User: The target is the DeoR C-terminal sensor domain-containing protein from Helicobacter.

Target: MIILNHSLLETLEIKLINTKEELENTLPSDFLVIGSLELAKFAKLQGIDYAFLGDGVTKALMASSLGAKYLLCKKLVFAKQMQKIAENYLLDMKIISIIHDEKEIEEIATDGIDGVIFWNN

Starting nanobody, numbered sequentially: QVQLQESGGGLVQPGGSLRLSCAASGSIVKLHTMGWYRQDPGKGRELVALISIGGSTTYAGSVKGRFTISRDNAKNTVYLEMSSLKPEDTAVYYCNAGRFQYLFGTKEFWGQGTQVTVSS

This is the structural model for those sequences.
Amino acid sequence: MIILNHSLLETLEIKLINTKEELENTLPSDFLVIGSLELAKFAKLQGIDYAFLGDGVTKALMASSLGAKYLLCKKLVFAKQMQKIAENYLLDMKIISIIHDEKEIEEIATDGIDGVIFWNN
Amino acid sequence: QVQLQESGGGLVQPGGSLRLSCAASGSIVKLHTMGWYRQDPGKGRELVALISIGGSTTYAGSVKGRFTISRDNAKNTVYLEMSSLKPEDTAVYYCNAGRFQYLFGTKEFWGQGTQVTVSS
């Protein structure tokens, strides 16, 4: 299981990118989060890897085709749905549930989700 | 897609000068460490010059004082000004764009190369 942004393990400089200018001003050490397909396409054209923040199957599949490394899921129901799809199609994109508390890890792991990220978005 | 296109190569006499250009797509030059590499037949590619995202430059010892790397972020273009050229500078010169992203690793992109020949 992938566990991201926990102070005991490793921390991330998470940057939610909303504009092309914001993406252009990022550092290599930043963990990039993109929530729009337009910016995902722009990042791909720049050769930049990113995590996609999404809540719909169609957008998530399009983000996978645009090279998104992670799908960040706000809701566990969506993460479960996408995990089944990702395994069926052998997607390279990893399914990551957004969590706020370590107690959430056991249920998510039991459901076979690829990982979790500690993030107050 | 990332696209890098070199130009400005050619035949030049010893002591001559050339300017190489690397035209990049999108915002590549702003977002990557840009570099010039060169390759002799039968050898590996060797670093000639780098310009970091922040603008710091690095040169191979064999070209220090003779070559200058520069960039124009607005034109998304990187340059190599070559002066006091020697026969040993004869090679195919390649533009490179590279970026390390934490957790995702390093990605590199290469141009097709431009021939520089220094001969009498």
């Amino acid at each position: 299981m992938i566990i991201l942004n926990h102070s005991l393990l490793e921390t991330l400089e998470i940057k939610l990118i909303n504009t092309k200018e914001e993406l252009e001003n990022t550092l290599p050490s930043d963990f990039l989060v993109i929530g729009s397909l337009e910016l995902a396409k722009f990042a791909k054209l720049q050769g930049i890897d990113y995590a996609f923040l999404g809540d719909g199957v169609t957008k998530a599949l399009m983000a996978s085709s645009l090279g998104a490394k992670y799908l960040l899921c706000k809701k566990l129901v969506f993460a479960k749905q996408m995990q089944k799809i990702a395994e069926n199609y052998l997607l390279d994109m990893k399914i990551i549930s957004i969590i706020h508390d370590e107690k959430e890890i056991e249920e998510i792991a039991t459901d076979g989700i690829d990982g979790v990220i500690f993030w107050n978005n | 897609q990332v696209q890098l296109q070199e130009s400005g190569g050619g035949l030049v006499q010893p002591g001559g000068s050339l300017r190489l250009s690397c035209a990049a797509s999108g915002s590549i030059v702003k977002l990557h460490t840009m570099g010039w590499y060169r390759q002799d037949p039968g050898k590996g590619r060797e670093l000639v010059a780098l310009i970091s995202i922040g603008g710091s430059t690095t040169y191979a010892g064999s070209v220090k004082g003779r070559f200058t790397i520069s960039r124009d972020n607005a034109k998304n273009t990187v340059y190599l000004e070559m002066s006091s050229l020697k026969p040993e500078d004869t090679a195919v010169y390649y533009c490179n764009a590279g970026r390390f992203q934490y957790l995702f690793g390093t990605k590199e992109f290469w141009g097709q190369g431009t021939q520089v020949t220094v001969s009498s």

Model: The structures are modelled, so every effect on binding is a prediction, not a measurement.

User: Would you keep the binder variant L31→Q + L103→R + K107→F or drop it?

Model: Drop it; predicted binding suffers greatly, and no reliable pose emerges. Binder L31 packs against target E24, Q46 and I48, L103 against target L12 and F31, and K107 forms a salt bridge with target D49. Two hydrophobic side chains turn polar and that bridge's positive charge disappears, so no single substitution can be blamed.

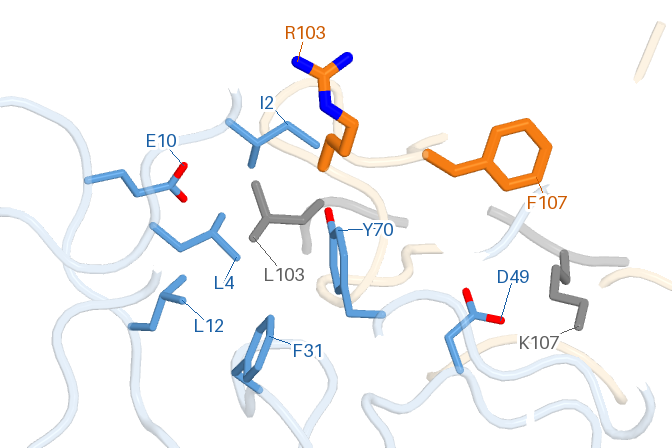
L103→R and K107→F near target L12, F31, D49 and Y70, with old side chains gray, new ones orange and target residues blue. Throughout, dashed lines are the polar contacts of just the one model drawn; the text follows the consensus of the predictions, so the two can differ.

User: Is binding increased, decreased or unchanged by F100→Y?

Model: Essentially unchanged, as predicted. Either ring at this CDR3 position only grazes target P28, and the added hydroxyl finds no partner there. The starting design remains the running best.

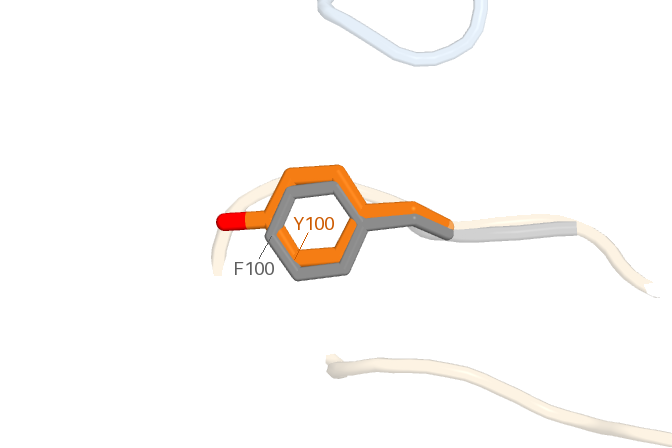
F100→Y, with no target residue close enough to draw.

User: Does binding get worse or better with G26→A + F104→Y + K107→N?

Model: Much worse, the prediction says, with no convincing pose. Binder G26 only brushes target Q46, but F104 nestles among target F31, D49, Y50, K69 and Y70. A hydroxyl may fit poorly there, and asparagine at binder 107 cannot keep the salt bridge, though these effects cannot be separated.

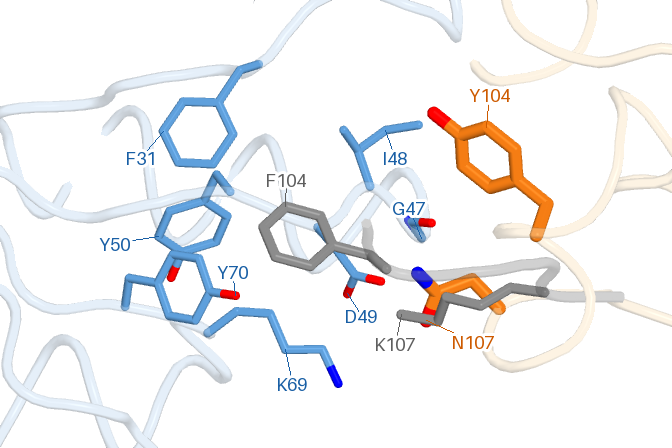
F104→Y and K107→N laid onto the earlier pose, near target F31, D49, Y50, K69 and Y70.

User: Would you keep or drop K30→D + F100→I + F109→T?

Model: Drop it; computed binding falls sharply, and the pose is uncertain. Binder K30, in CDR1, pairs with target E24, which aspartate might repel. The binder also loses the F109 ring that rests on target G47, and changes the peripheral F100. Each substitution's share is unknown.

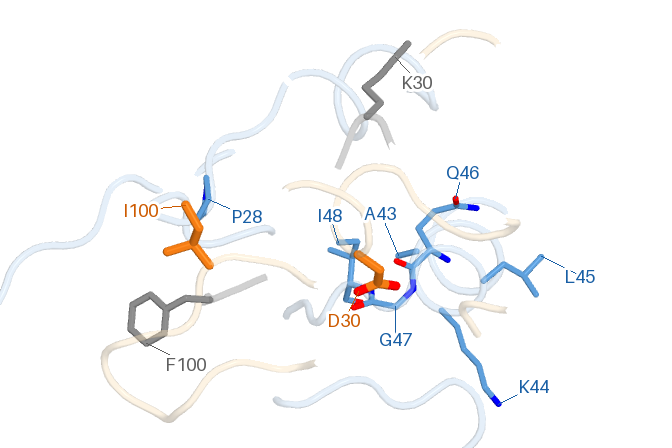
F100→I and K30→D laid onto the earlier pose, with target P28, Q46, G47 and I48.

User: How would you classify the effect of F100→N?

Model: Predicted binding increases, making this the running best. Asparagine still only skims target P28, but binder R99 gains packing against that proline, and binder Y102 against target S29. Removing the bulky ring may let its CDR3 neighbours settle closer.

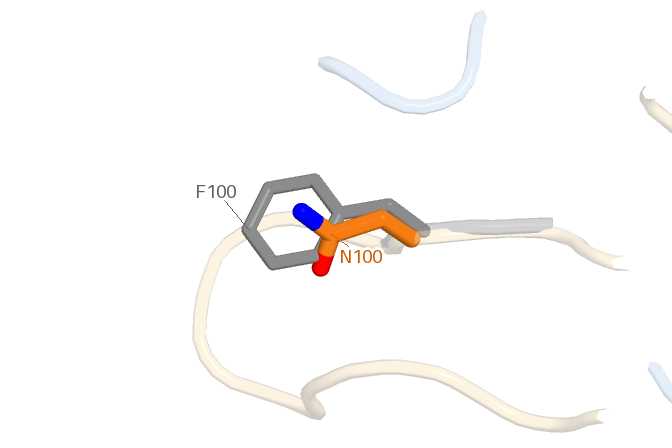
F100→N, with no target residue within drawing range.

User: Is binding worse or better with Y102→P?

Model: Better, by prediction, so it joins the running best. Binder Y102 packs against target E10, L12 and S29 and hydrogen-bonds to E10 and the P28 backbone. Proline keeps only the S29 contact. Elsewhere, binder V2 gains target Q46 while binder F104 loses target F31. These contacts do not explain the gain; proline may stiffen CDR3 in a useful shape.

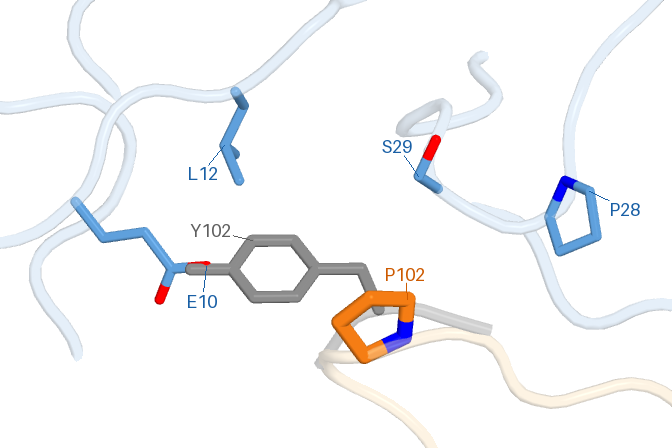
Y102→P beside target E10, L12, P28 and S29.

User: Keep R99→N or drop it?

Model: Drop it; modelled binding suffers badly, leaving no dependable pose. Binder R99 lies against target P28 and I48, and asparagine is probably too short to replace that packing.

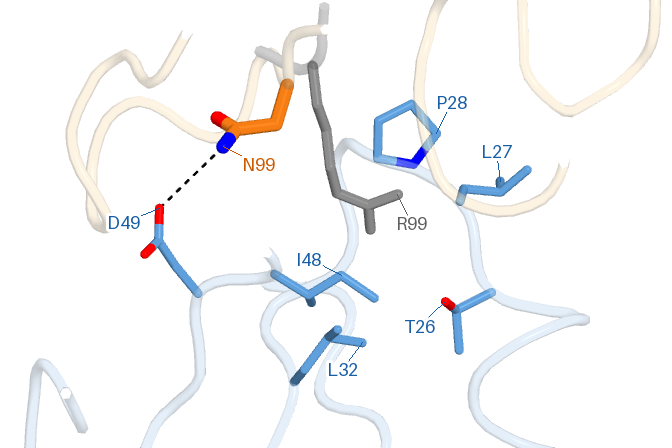
R99→N near target T26, L27, P28 and I48.

User: Does K107→R increase binding, decrease it or leave it unchanged?

Model: It leaves predicted binding about unchanged, so lysine stays. Arginine retains the bridge to target D49 and adds packing there and on G47, but approaches the positive target K69. That repulsion may offset the gain, and contacts elsewhere are both made and lost.

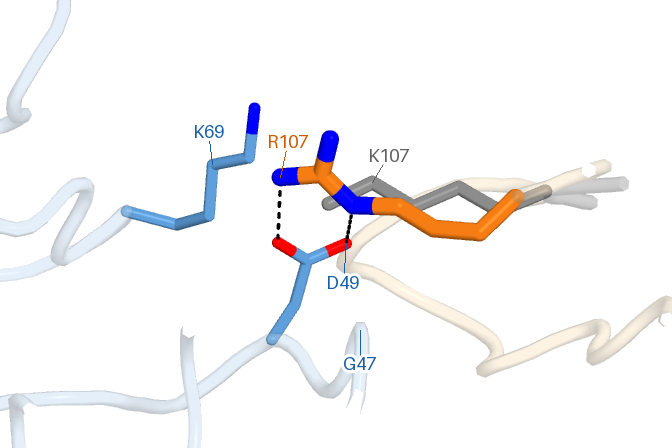
K107→R beside target G47, D49 and K69.

User: Does N100→E make binding worse or better?

Model: Most likely neither, going by the prediction, so N100 stays. Glutamate also just grazes target P28. Binder R99 trades its P28 packing for hydrogen bonds to target T26 and L27, and binder L31 reaches target L23, without net benefit.

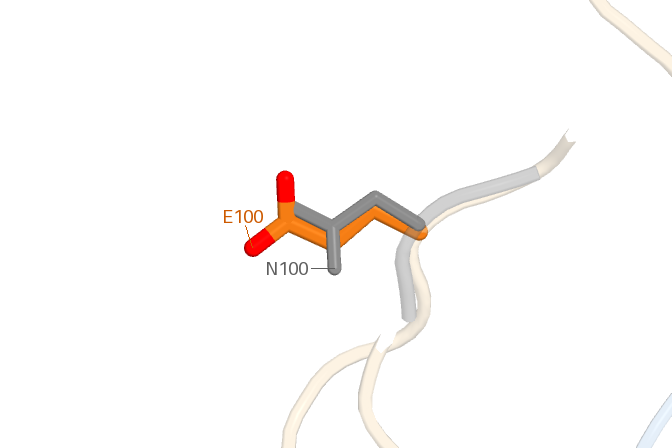
N100→E, with no target residue near enough to show.

User: Would you keep S27→A + N100→H + L103→V?

Model: Drop it; expected binding is far weaker. Alanine loses binder S27's hydrogen bonds to target E24 and Q46. Histidine stays peripheral, while valine keeps binder L103's contacts with target L4, L12 and F31 and adds Y70. The CDR1 losses are a possible cause, but nothing isolates them.

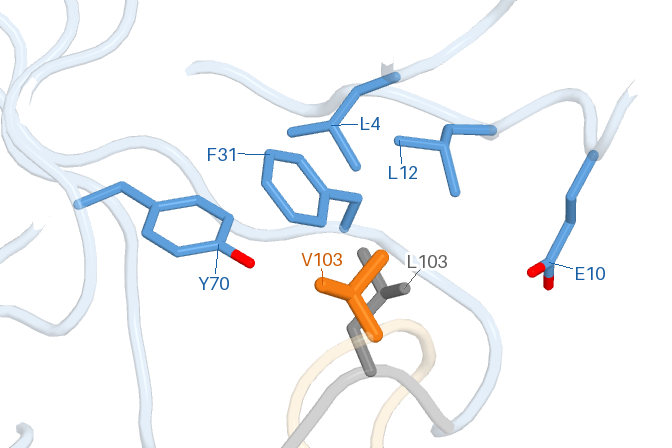
L103→V among target L4, L12, F31 and Y70.

User: Classify the effect of I53→L on binding.

Model: Greatly decreased in the prediction, with no trustworthy pose. Binder I53, in CDR2, packs against target P28. Leucine is similarly hydrophobic but branches differently, suggesting that shape matters here.

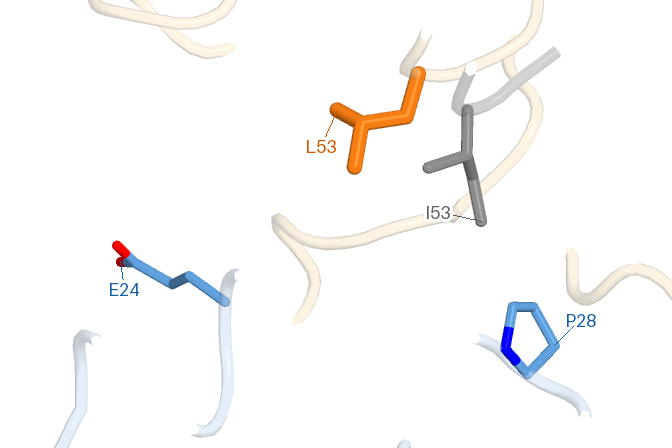
I53→L laid onto the earlier pose, near target E24 and P28.

User: Is T106→I worse or better for binding?

Model: Neither, as modelled, so threonine stays. This CDR3 position makes no lasting target contact with either side chain, which probably explains the indifference.

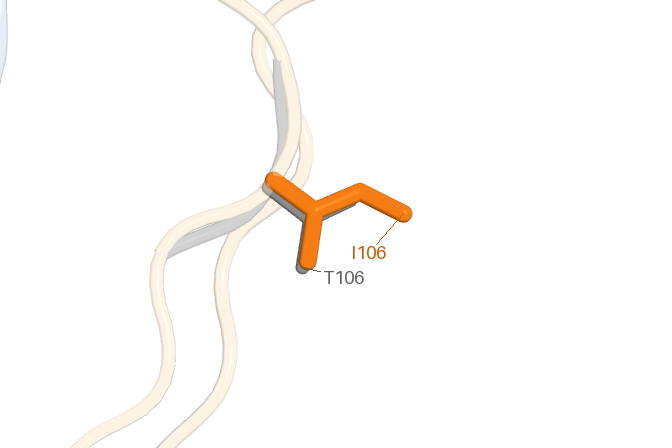
T106→I, with no target residue close enough to draw.

User: Should F109→D be kept or dropped?

Model: Dropped; predicted binding deteriorates severely, and no clear pose remains. Binder F109 covers target G47. Glycine leaves its backbone accessible to a flat ring, and a small, charged aspartate is probably a poor replacement.

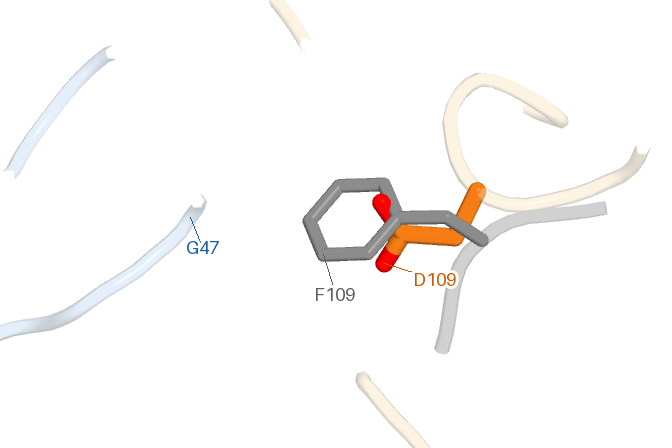
F109→D laid onto the earlier pose, beside target G47.

User: Is binding increased, decreased or unchanged with N100→G?

Model: Computed binding is roughly unchanged, so N100 remains. Contact with target P28 stays marginal, while binder R99 exchanges its packing for hydrogen bonds to target T26 and L27. Since glycine, glutamate and asparagine fare alike, the earlier gain probably comes from shedding the ring.

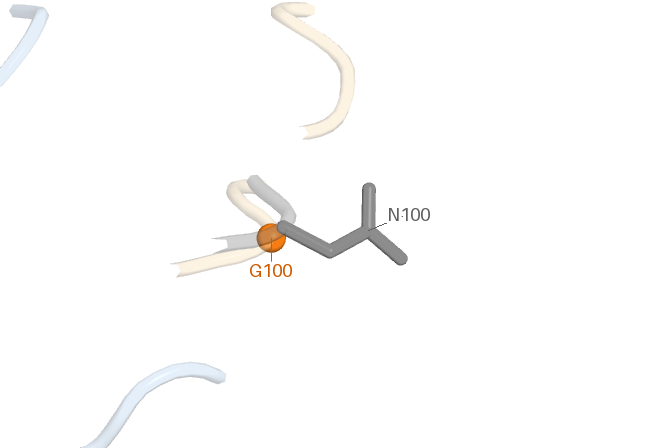
N100→G, with no target residue within drawing range.

User: Does binding get worse or better with L103→K?

Model: Neither, according to the prediction, and leucine stays. Lysine still packs against target L4, L12 and F31, adding a salt bridge to target E10 and a backbone hydrogen bond to target Y70. Its hydrocarbon stem may stand in for leucine, while the cost of partly burying a charge could cancel the new bonds.

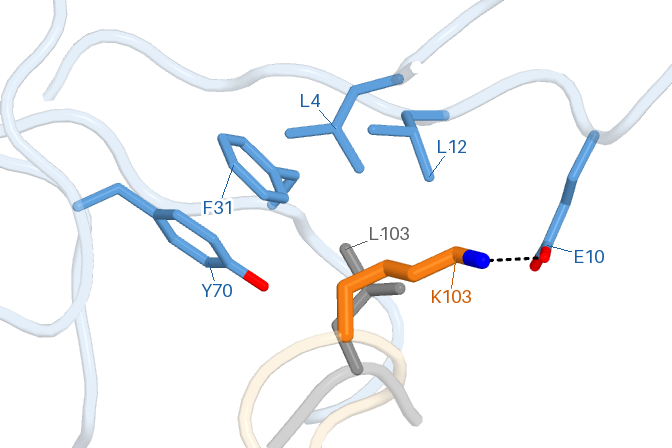
L103→K among target L4, E10, L12, F31 and Y70.

User: Would you keep or drop R99→F?

Model: Drop it; modelled binding is much poorer, without a credible pose. Binder R99 packs against target P28 and I48, and a ring replaces it no better than asparagine. The site may need arginine's reach, flexibility or charge.

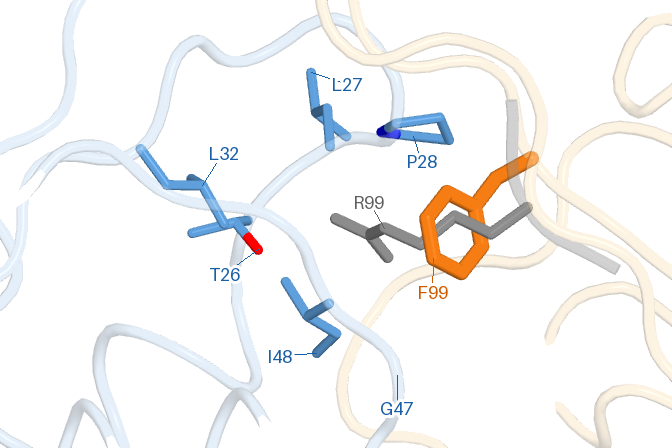
R99→F near target T26, L27, P28 and I48.

User: How would you classify I28→V + L31→F + K107→R?

Model: Predicted binding increases, and all three enter the running best. Binder V28 keeps the contact with target Q46. Binder F31 retains target E24, Q46 and I48 and adds L23, while binder R107 adds packing on target G47 and D49. Binder F104 regains target F31 and Y50, although binder S27 loses target E24. Because K107→R alone is neutral, the CDR1 substitutions probably contribute, perhaps together with it.

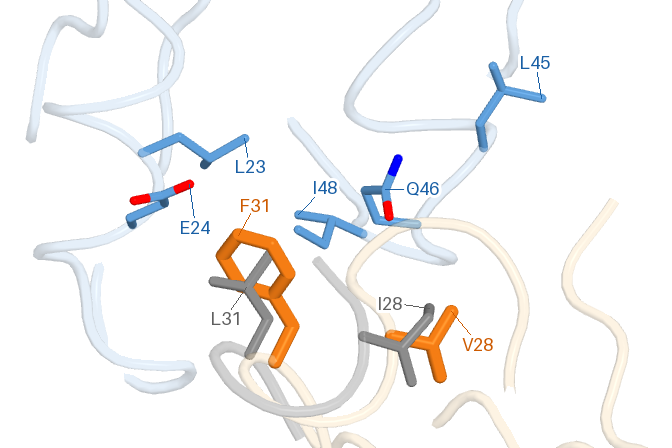
L31→F and I28→V near target L23, E24, Q46 and I48.

User: Is binding worse or better with R107→L?

Model: Worse, the prediction indicates, so arginine stays. Leucine packs against target G47, I48 and D49 but loses the salt bridge to D49. Lysine and arginine both make that bridge, suggesting that charge matters more here than extra packing.

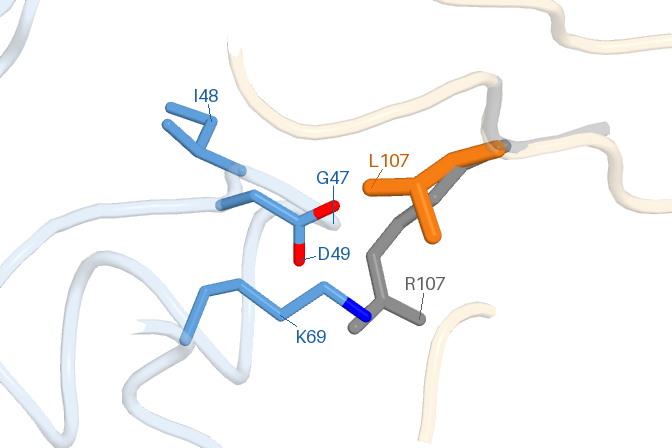
R107→L beside target G47, I48, D49 and K69.

User: Which design is best overall, and what does this target want from a binder?

Model: The best carries I28→V + L31→F + F100→N + Y102→P + K107→R. It is predicted to bind far better than the start, with a confidently modelled interface.

Final design: QVQLQESGGGLVQPGGSLRLSCAASGSVVKFHTMGWYRQDPGKGRELVALISIGGSTTYAGSVKGRFTISRDNAKNTVYLEMSSLKPEDTAVYYCNAGRNQPLFGTREFWGQGTQVTVSS

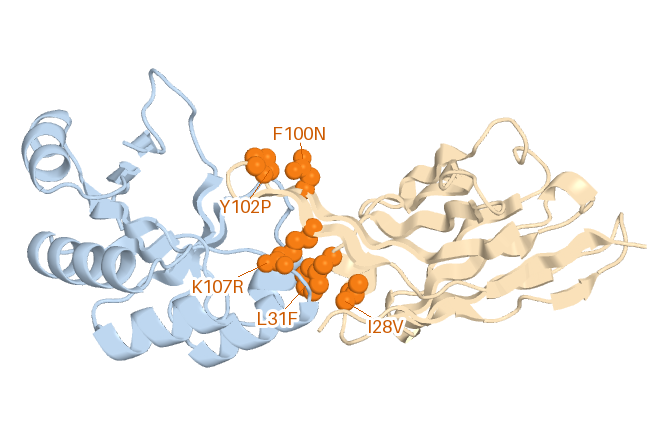
The final complex, with the target pale blue, the binder pale orange and side chains that differ from the start as orange spheres.

The predictions favor a CDR3 with arginine at 99 against target P28 and I48, a positive charge at 107 for target D49, and phenylalanine at 109 over target G47. Binder 103 accepts leucine or lysine against target L4, L12 and F31. Proline suits binder 102, and binder 100 does better without a large ring. In CDR2, isoleucine at 53 is preferred against target P28.

Other interface positions lack an isolated test. Binder F104 sits among target F31, Y50 and Y70, and binder Q101 bonds to the backbone of target D49. In CDR1, K30 pairs with target E24, the F31 ring spans target L23 and I48, and S27, V28 and H32 engage target Q46.

The predictions argue against replacing binder R99, removing the charge at 107, putting an acid at 109, or assuming that leucine can stand in for isoleucine at 53.